# Mutating a minibinder against a Bdellovibrio Ig-like domain

The target is a HYDIN/VesB/CFA65-like Ig-like domain-containing protein from Bdellovibrio.

Target sequence: MKALLFAFLTTLAVSSAHAEEINPVGGTEVIYMGLGSAPYNGTARGSLQLKNTGDQDITKIVWDIKGMGFSAQDNCPTVLKPGKSCQIFVTYWNTFAGPASGTLLVWTSDKNYRVNLSAYGQEPIRPPNPPVPPRFP

Starting binder: SLEMLELDFEMFKELVEVVMNKSPNEYKEYYEQMLEYMEKMVEMAKKDPKLMEEVMKMMKEMMDFMMEELAQ

Modelled complex:
């Protein structure tokens, strides 16, 4: 029996990740992960937990990430043993204010995941302009 | 379902791109042929629901092969 991966979404202390579990239909599960707001030149974060709930090793975990400002790293071992978990950590770095979107793609020996990423970049904080002097006659 | 087939095929195409970008040039033609073959299989499965399970299984097996190539 092939090993099963059970994906979890976790909240990081710096920012909240908001995601829905979806009905797994077919070989690919679609997940929506909102990272929340990032200050200008700051970050917002979220994570995807992969847990092996089956009785077989998971020997292949591959991922790729797309979208301006989005990056990822993981703590996944080469072999994910039954009962063990690992995480893929997603970071959005805000260098352009406004809404942001990206995609995290995950391939495993059991099922695949398409994670639709969203975030919002806050505008830079600027001091107010000084008063304009009166025009002189 | 057609929606599942299309989603799985999108994932397949993305994985092909990942492996091609990391492969020596001599392997790129092989992966292009693999993609062309799977595209034809997916088109057949869209027209004949009896083929859908077989094509999705084949697609999964080919993705497993590509993941093995990426992981060693």
């Amino acid at each position: 029996m092939k090993a099963l991966l059970f994906a979890f979404l976790t909240t990081l202390a710096v920012s909240s990740a908001h995601a829905e579990e979806i009905n797994p239909v077919g070989g690919t599960e679609v997940i929506y992960m909102g990272l929340g707001s990032a200050p200008y030149n700051g970050t917002a974060r979220g994570s995807l937990q992969l847990k092996n709930t089956g009785d077989q090793d998971i020997t292949k975990i591959v991922w790729d990430i797309k979208g301006m400002g989005f990056s990822a790293q993981d703590n996944c071992p080469t072999v994910l043993k039954p009962g063990k978990s690992c995480q893929i950590f997603v970071t959005y770095w805000n260098t352009f204010a406004g809404p942001a979107s990206g995609t995290l793609l995950v391939w495993t020996s059991d099922k695949n995941y398409r994670v639709n990423l969203s975030a919002y970049g806050q505008e830079p904080i600027r001091p107010p302009n000084p008063p304009v002097p009166p025009r002189f006659p | 379902s057609l929606e599942m087939l299309e989603l799985d095929f999108e994932m397949f195409k993305e994985l092909v791109e990942v492996v091609m970008n990391k492969s020596p040039n001599e392997y790129k033609e092989y992966y292009e042929q693999m993609l062309e073959y799977m595209e034809k299989m997916v088109e057949m499965a869209k027209k004949d629901p009896k083929l859908m399970e077989e094509v999705m299984k084949m697609m999964k097996e080919m993705m497993d092969f590509m993941m093995e190539e990426l992981a060693q």

Every structure and effect on binding here is a computational prediction, not a measurement.

## Round 1: Met11→Tyr + Glu14→Leu + Met63→Val + Glu68→Gln

What do these four binder mutations do to predicted affinity? They reduce it sharply.

In the parent, the starting binder, Met11 on helix 1 lies against target Thr28, Leu105 and Trp107, while Met63 on helix 3 grazes that tryptophan. Glu14 and Glu68 form salt bridges with target Lys66 and Lys60. The variant has no reliable pose, plausibly because it removes both charges and puts a rigid ring in place of flexible Met11.

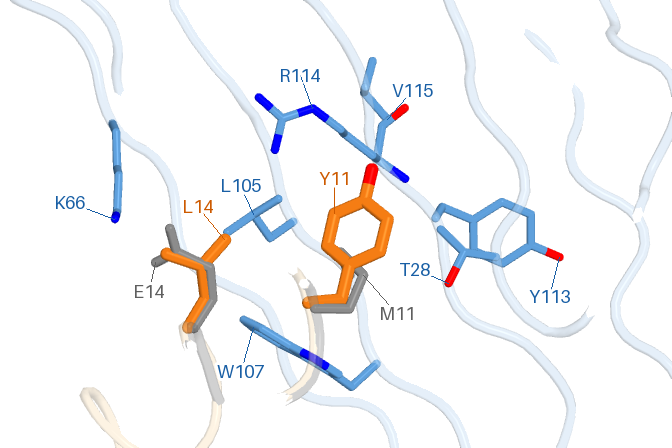
Met11→Tyr + Glu14→Leu on the parent's pose near target Lys66, Leu105 and Trp107, with old side chains gray, new ones orange and target residues blue. Throughout, dashed lines are the polar contacts of just the one model drawn; some don't hold up in repeat predictions, and the text doesn't count them.

## Round 2: Met11→Asp + Leu15→Phe

Consider this pair. Does it raise, lower or preserve binding? It lowers predicted binding greatly.

Both parent residues rest on target Trp107, and the variant finds no convincing placement. Aspartate would bring charge onto a greasy surface, and phenylalanine may crowd it.

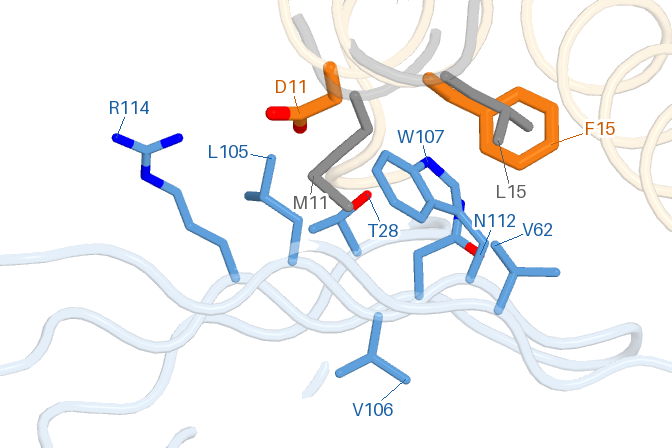
Met11→Asp + Leu15→Phe on the parent's pose near target Thr28, Leu105 and Trp107.

## Round 3: Gln33→Tyr + Leu70→Tyr

Do these tyrosines improve binding, or are they a liability? They improve predicted binding, and this variant becomes the parent.

Position 33, on helix 2, has no lasting target contact either way. Tyr70 covers target Val62, as the leucine did. A few contacts elsewhere disappear, including binder Glu68's salt bridge, so the contacts do not explain the gain.

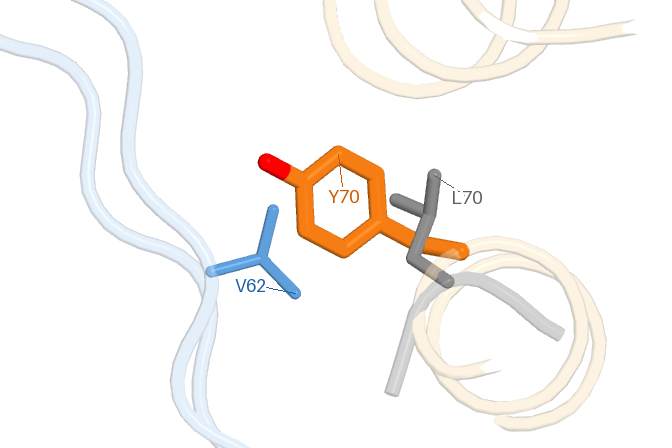
Leu70→Tyr beside target Val62.

## Round 4: Asp8→Asn + Leu15→Phe + Val18→Trp + Met67→Phe

Does this set favour binding or disfavour it? The prediction strongly disfavours it.

In the parent, Asp8 hydrogen-bonds to target Thr28, while Leu15, Val18 and Met67 surround target Trp107. No dependable pose remains. Three added aromatic rings may be more than that space can hold.

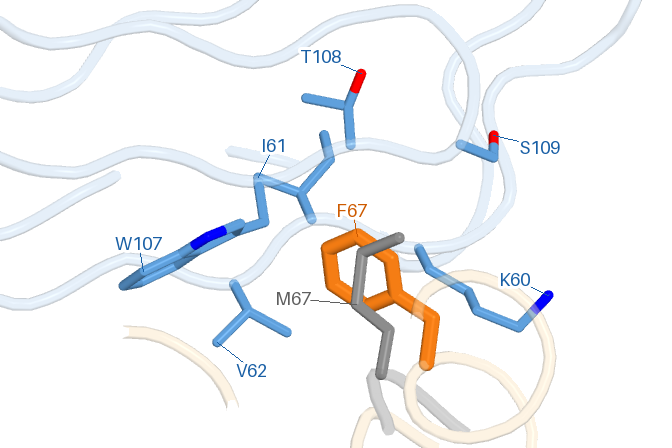
Met67→Phe on the parent's pose near target Lys60, Val62 and Trp107.

## Round 5: Met4→Glu + Val19→Ala + Ser23→Gly + Met67→Leu

Do these mutations make the binder less effective? Yes, far less, by prediction.

The binder docks differently. Met67 sat against target Lys60, Val62, Trp107 and Thr108, whereas Leu67 meets target Leu5. The other three positions had no steady target contact, so they may act through the binder's fold.

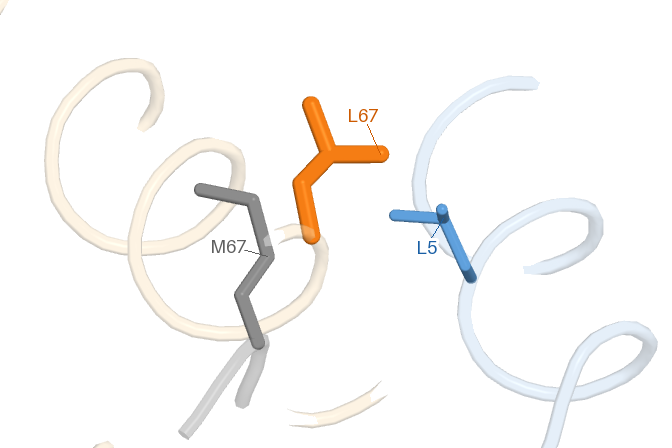
Met67→Leu near target Leu5, with the parent laid onto the variant's pose.

## Round 6: Glu14→Leu + Val18→Gln + Lys60→Glu + Glu68→Asp

What does this combination do to affinity? It is predicted to reduce it steeply.

No trustworthy pose emerges. Leu14 cannot pair with target Lys66, and Gln18 brings a polar group to target Trp107. Binder Lys60 donated hydrogen bonds to the backbone of target Thr108 and Ser109, a job glutamate cannot do. Any of these could contribute.

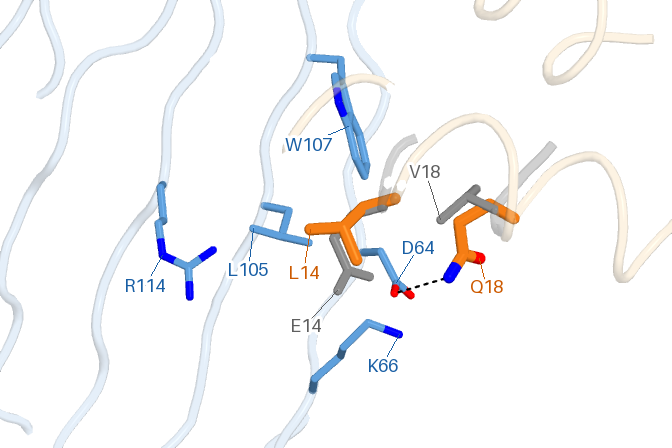
Glu14→Leu + Val18→Gln near target Asp64, Lys66 and Trp107.

## Round 7: Glu14→Asp + Glu54→Leu

Does this pair raise, lower or preserve binding? It lowers modelled binding a great deal.

The binder adopts another pose. Asp14 still touches target Leu105 and Trp107 but lacks the salt bridge to target Lys66, perhaps because it is one carbon shorter. Position 54 has no steady target contact in either design.

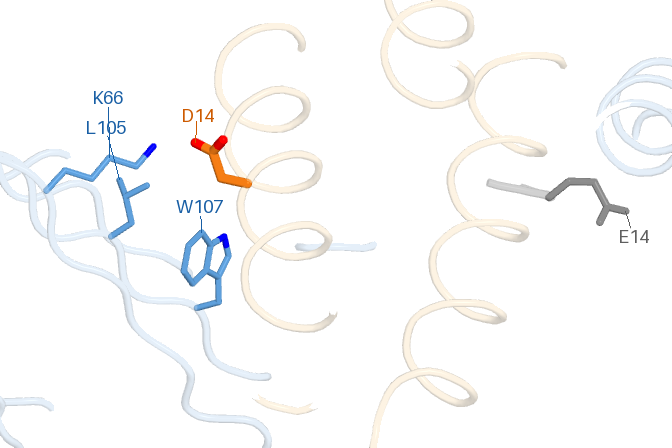
Glu14→Asp near target Lys66, Leu105 and Trp107, with the parent laid onto the variant's pose.

## Round 8: Lys57→Ala + Lys60→Gln + Met63→Leu + Tyr70→Leu

Do these helix 3 mutations improve binding, or are they a liability? They are a serious predicted liability.

Gln60 rests on target Val25, without the lysine's hydrogen bonds to the target's Thr108–Ser109 backbone. Leu70 only brushes target Val62, and binder Val18 leaves target Trp107. These losses may outweigh the new packing by binder Leu7 and Asp8.

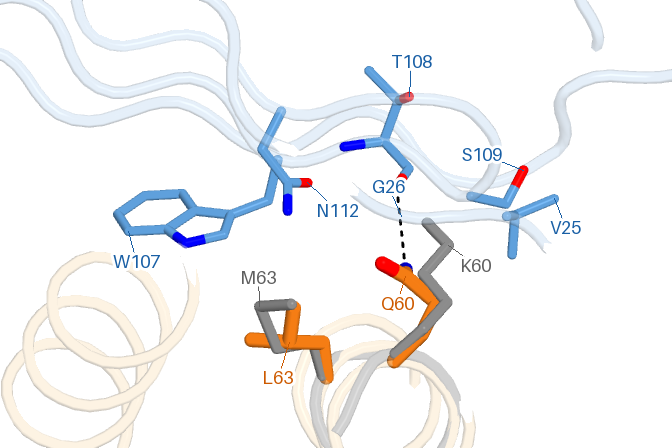
Lys60→Gln + Met63→Leu near target Val25, Trp107 and Ser109, with the parent laid onto the variant's pose.

## Round 9: Leu7→Ala + Glu14→Gly + Lys60→Trp + Met67→Ala

Does this set favour binding or disfavour it? It heavily disfavours binding in the prediction.

The variant has no credible pose. It trims away side chains that met target Thr28, Lys66 and Trp107, and swaps a hydrogen-bonding lysine for a bulky ring. Glycine may also loosen helix 1.

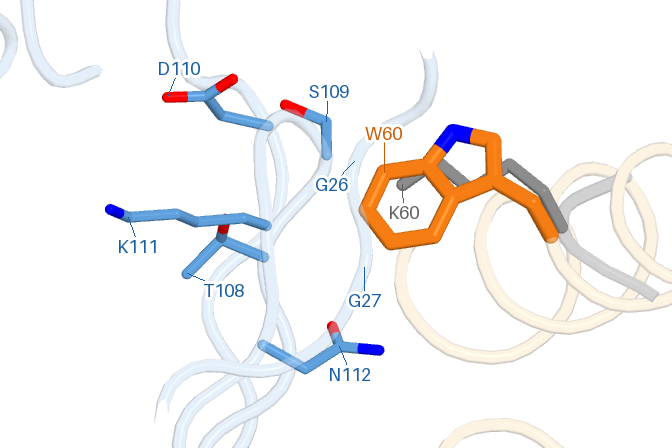
Lys60→Trp on the parent's pose near target Thr108, Ser109 and Asp110.

## Round 10: Met58→Val + Glu61→Met + Met67→Leu

Do these mutations make the binder less effective? No, it is predicted to be more effective, and it becomes the parent.

Leu67 keeps all the methionine's partners, so leucine alone seems an unlikely explanation for round 5. Meanwhile a hydrophobic patch forms against the target's N-terminal helix. Val58 reaches target Leu12, Met61 grazes target Phe8, and binder Tyr33 and Met34 settle on target Leu9 and Leu5. This plausibly offsets binder Lys60's lost bond to target Thr108.

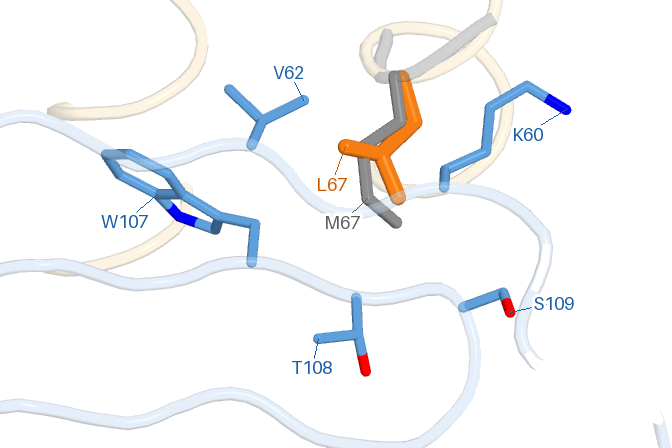
Met67→Leu near target Lys60, Val62 and Trp107, with the parent laid onto the variant's pose.

## Round 11: Leu7→Phe + Met11→Pro + Leu15→Tyr + Leu67→Phe

What do these four do to affinity? They cut predicted affinity drastically.

The parent's residues here pack against target Thr28 or Trp107, and the variant cannot be placed reliably. Proline probably distorts helix 1, while three aromatic rings may overfill spaces that suited leucine.

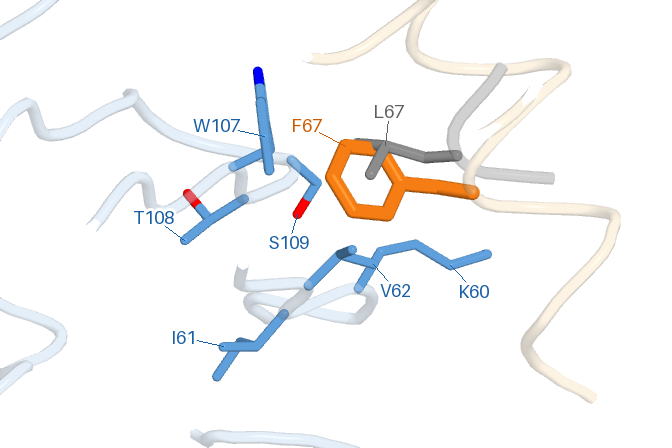
Leu67→Phe on the parent's pose near target Lys60, Val62 and Trp107.

## Round 12: Glu14→Asp + Glu43→Asp + Met52→Ile

Consider this trio. Does it raise, lower or preserve binding? It lowers predicted binding.

Positions 43 and 52 make no steady target contact, and this time Asp14 keeps the salt bridge to target Lys66. Yet the pose shifts, and binder Tyr37 and Val58 lose target Leu9 and Leu12. The shorter acid may pull the binder out of position.

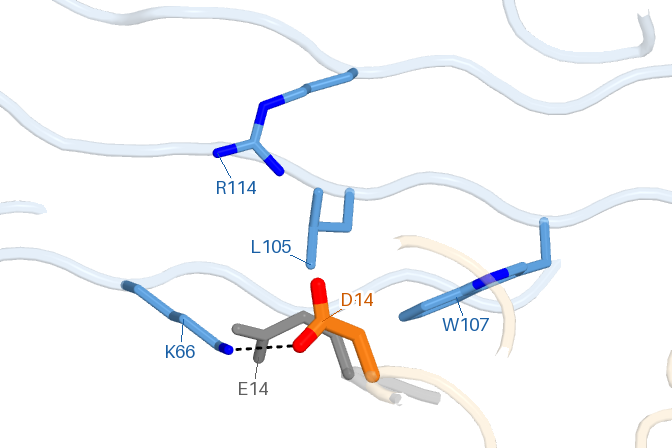
Glu14→Asp near target Lys66, Leu105 and Trp107.

## Round 13: Glu14→Asp + Asn21→Arg

Does this pair improve binding, or is it a liability? It is a major liability in the prediction.

Asp14 retains the glutamate's partners, and Arg21, like the asparagine, finds no steady one. The pose nevertheless changes, which these contacts alone do not explain.

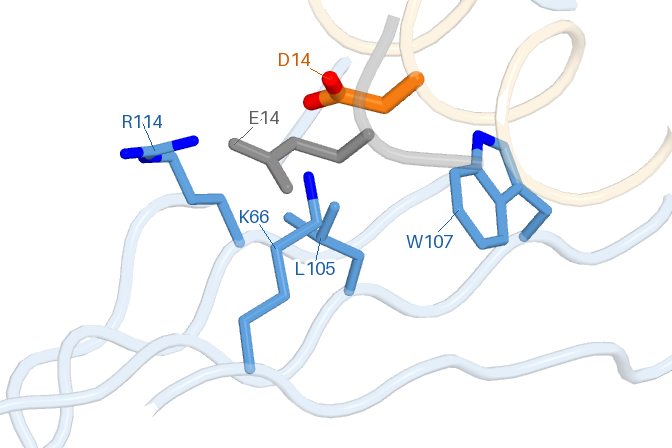
Glu14→Asp beside target Lys66, Trp107 and Arg114.

## Round 14: Asn21→Arg + Tyr37→Phe + Tyr70→Leu + Ala71→Leu

Does this set favour binding or disfavour it? The prediction favours it, making this the new parent.

With Glu14 in place, Arg21 forms a salt bridge with target Asp64, and binder Glu17 gains one with target Lys66. Phe37 packs against target Leu12, where the tyrosine met Leu9. Leu70 only skims target Val62, but Leu71 extends the alanine's contact with target Lys60 to that valine, perhaps compensating. Binder Lys60 also regains its bond to target Thr108. No single mutation can take the credit.

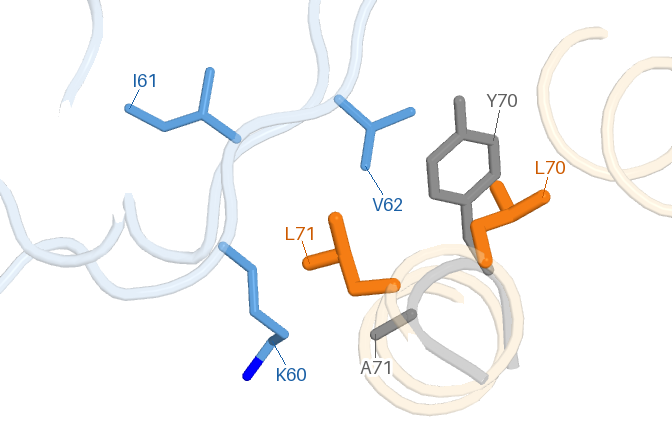
Ala71→Leu + Tyr70→Leu near target Lys60, Ile61 and Val62.

## Round 15: Leu7→Ile + Glu17→Gln + Arg21→Leu

Do these mutations make the binder less effective? Yes, it is predicted to be less effective.

Ile7 keeps the leucine's contacts with target Thr28 and Val30. Gln17 and Leu21, both uncharged, give up the salt bridges to target Lys66 and Asp64, a likely cause. Binder Tyr27 and Phe65 also release target Met1 and Phe8.

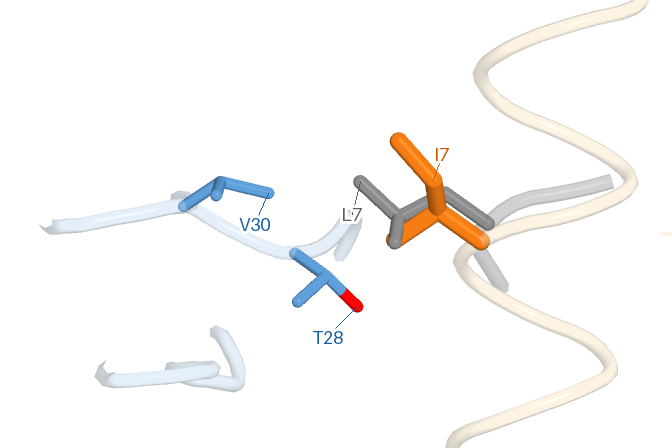
Leu7→Ile beside target Thr28 and Val30.

## Round 16: Glu14→Asp + Tyr30→Met

What does this pair do to affinity? It reduces computed affinity severely.

Tyr30 lay against target Lys2 and Leu5, but Met30 holds no steady contact. Asp14 keeps its partners, though in a different pose. Every variant with Asp14 has moved and fared worse, suggesting that glutamate's length matters, although this mutation never appears alone.

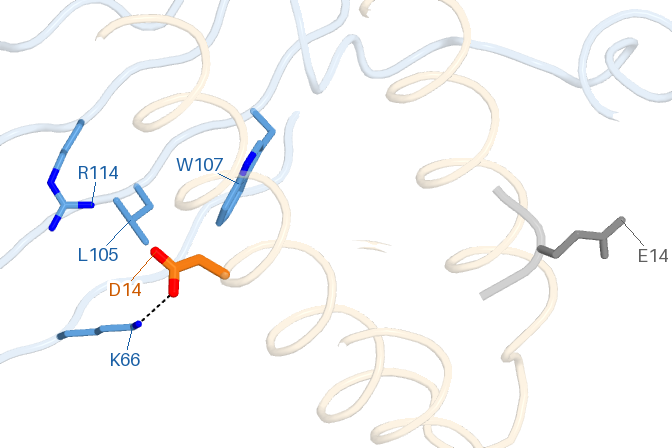
Glu14→Asp near target Lys66, Leu105 and Trp107, with the parent laid onto the variant's pose.

## Round 17: Met11→Val + Leu15→Ile

Do these hydrophobic swaps raise, lower or preserve binding? They lower predicted binding by a wide margin.

Both residues still touch target Trp107, but Val11 loses target Leu105 and meets target Asn112 instead. Valine may be too short, and both replacements branch next to the backbone, which tends to suit a helix less well.

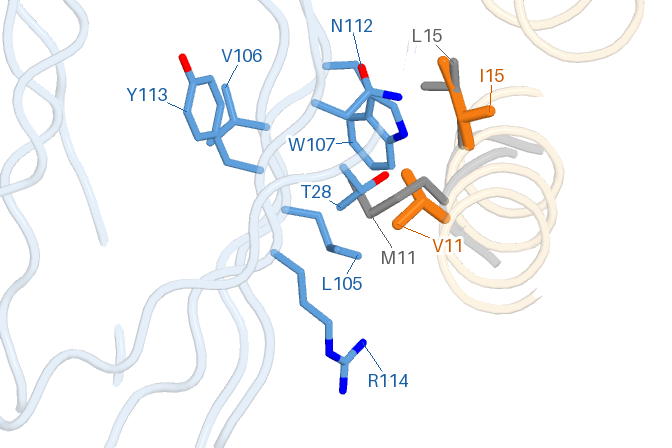
Met11→Val + Leu15→Ile near target Leu105, Trp107 and Asn112.

## Round 18: Leu7→Glu + Met62→Phe

Does this pair improve binding, or is it a liability? It is a predicted liability.

Glu7 stays on target Thr28 and Val30 and adds a salt bridge to target Arg114. Phe62 meets target Leu9, where the methionine met Phe8. The new bridge may not repay placing a charge against valine, or losing the contact with that aromatic ring.

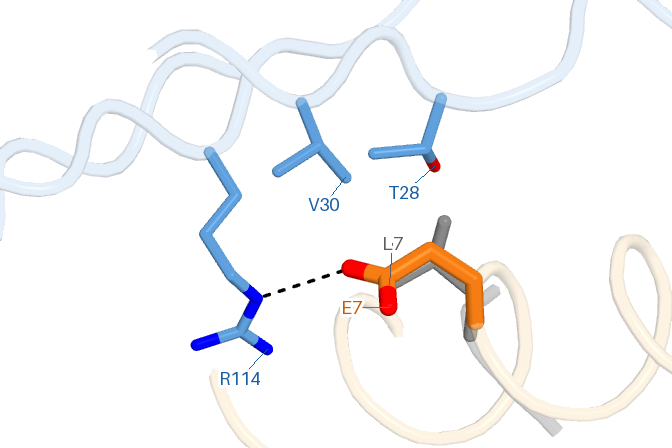
Leu7→Glu near target Thr28, Val30 and Arg114.

## Round 19: Met62→Tyr + Phe65→Val

Does this pair favour binding or disfavour it? It disfavours predicted binding.

Both parent residues pack against target Phe8. Tyr62 still does, but the smaller Val65 touches target Leu4 instead, and binder Tyr30 loses target Lys2. The grip on the target's helix probably loosens.

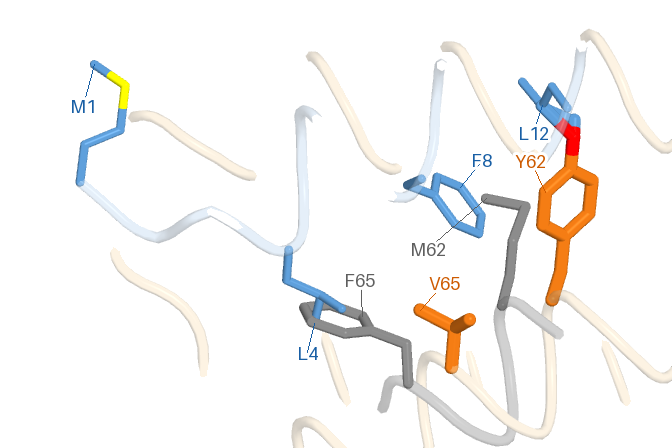
Phe65→Val + Met62→Tyr near target Leu4, Phe8 and Leu12.

## The final design

The round 14 design is best overall, with a confidently modelled interface and far better predicted binding than the start. It carries Asn21→Arg + Gln33→Tyr + Tyr37→Phe + Met58→Val + Glu61→Met + Met67→Leu + Ala71→Leu, with position 70 back to leucine.

Final binder: SLEMLELDFEMFKELVEVVMRKSPNEYKEYYEYMLEFMEKMVEMAKKDPKLMEEVMKVMKMMMDFMLEELLQ

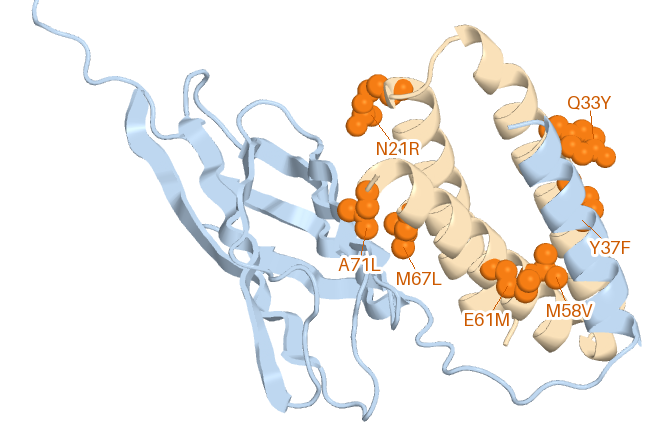
The whole final complex, with the target pale blue, the binder pale orange and side chains that differ from the start as orange spheres.

## What this target wants

The predictions favour nonaromatic hydrophobic side chains around target Trp107: binder Met11, Leu15, Val18 and Leu67, where methionine also serves. Binder Leu7 covers target Thr28 and Val30, and binder Leu71 covers target Lys60 and Val62.

Around that core they favour complementary charges. Binder Glu14 and Glu17 pair with target Lys66, Arg21 with target Asp64, Lys57 with target Glu20, and Glu68 with target Lys60. Binder Asp8 hydrogen-bonds to target Thr28, and binder Lys60 to the backbone of target Thr108 and Ser109.

They also favour a hydrophobic face for the target's N-terminal helix, supplied by binder Tyr30, Met34, Phe37, Val58, Met62 and Phe65.

Since mutations always came in groups, the warnings are inferences. The predictions argue against crowding target Trp107 with aromatic rings, replacing binder Met11 or Lys60, shortening or neutralising binder Glu14, removing the charges at binder positions 17 and 21, and giving up the rings at 30 and 65.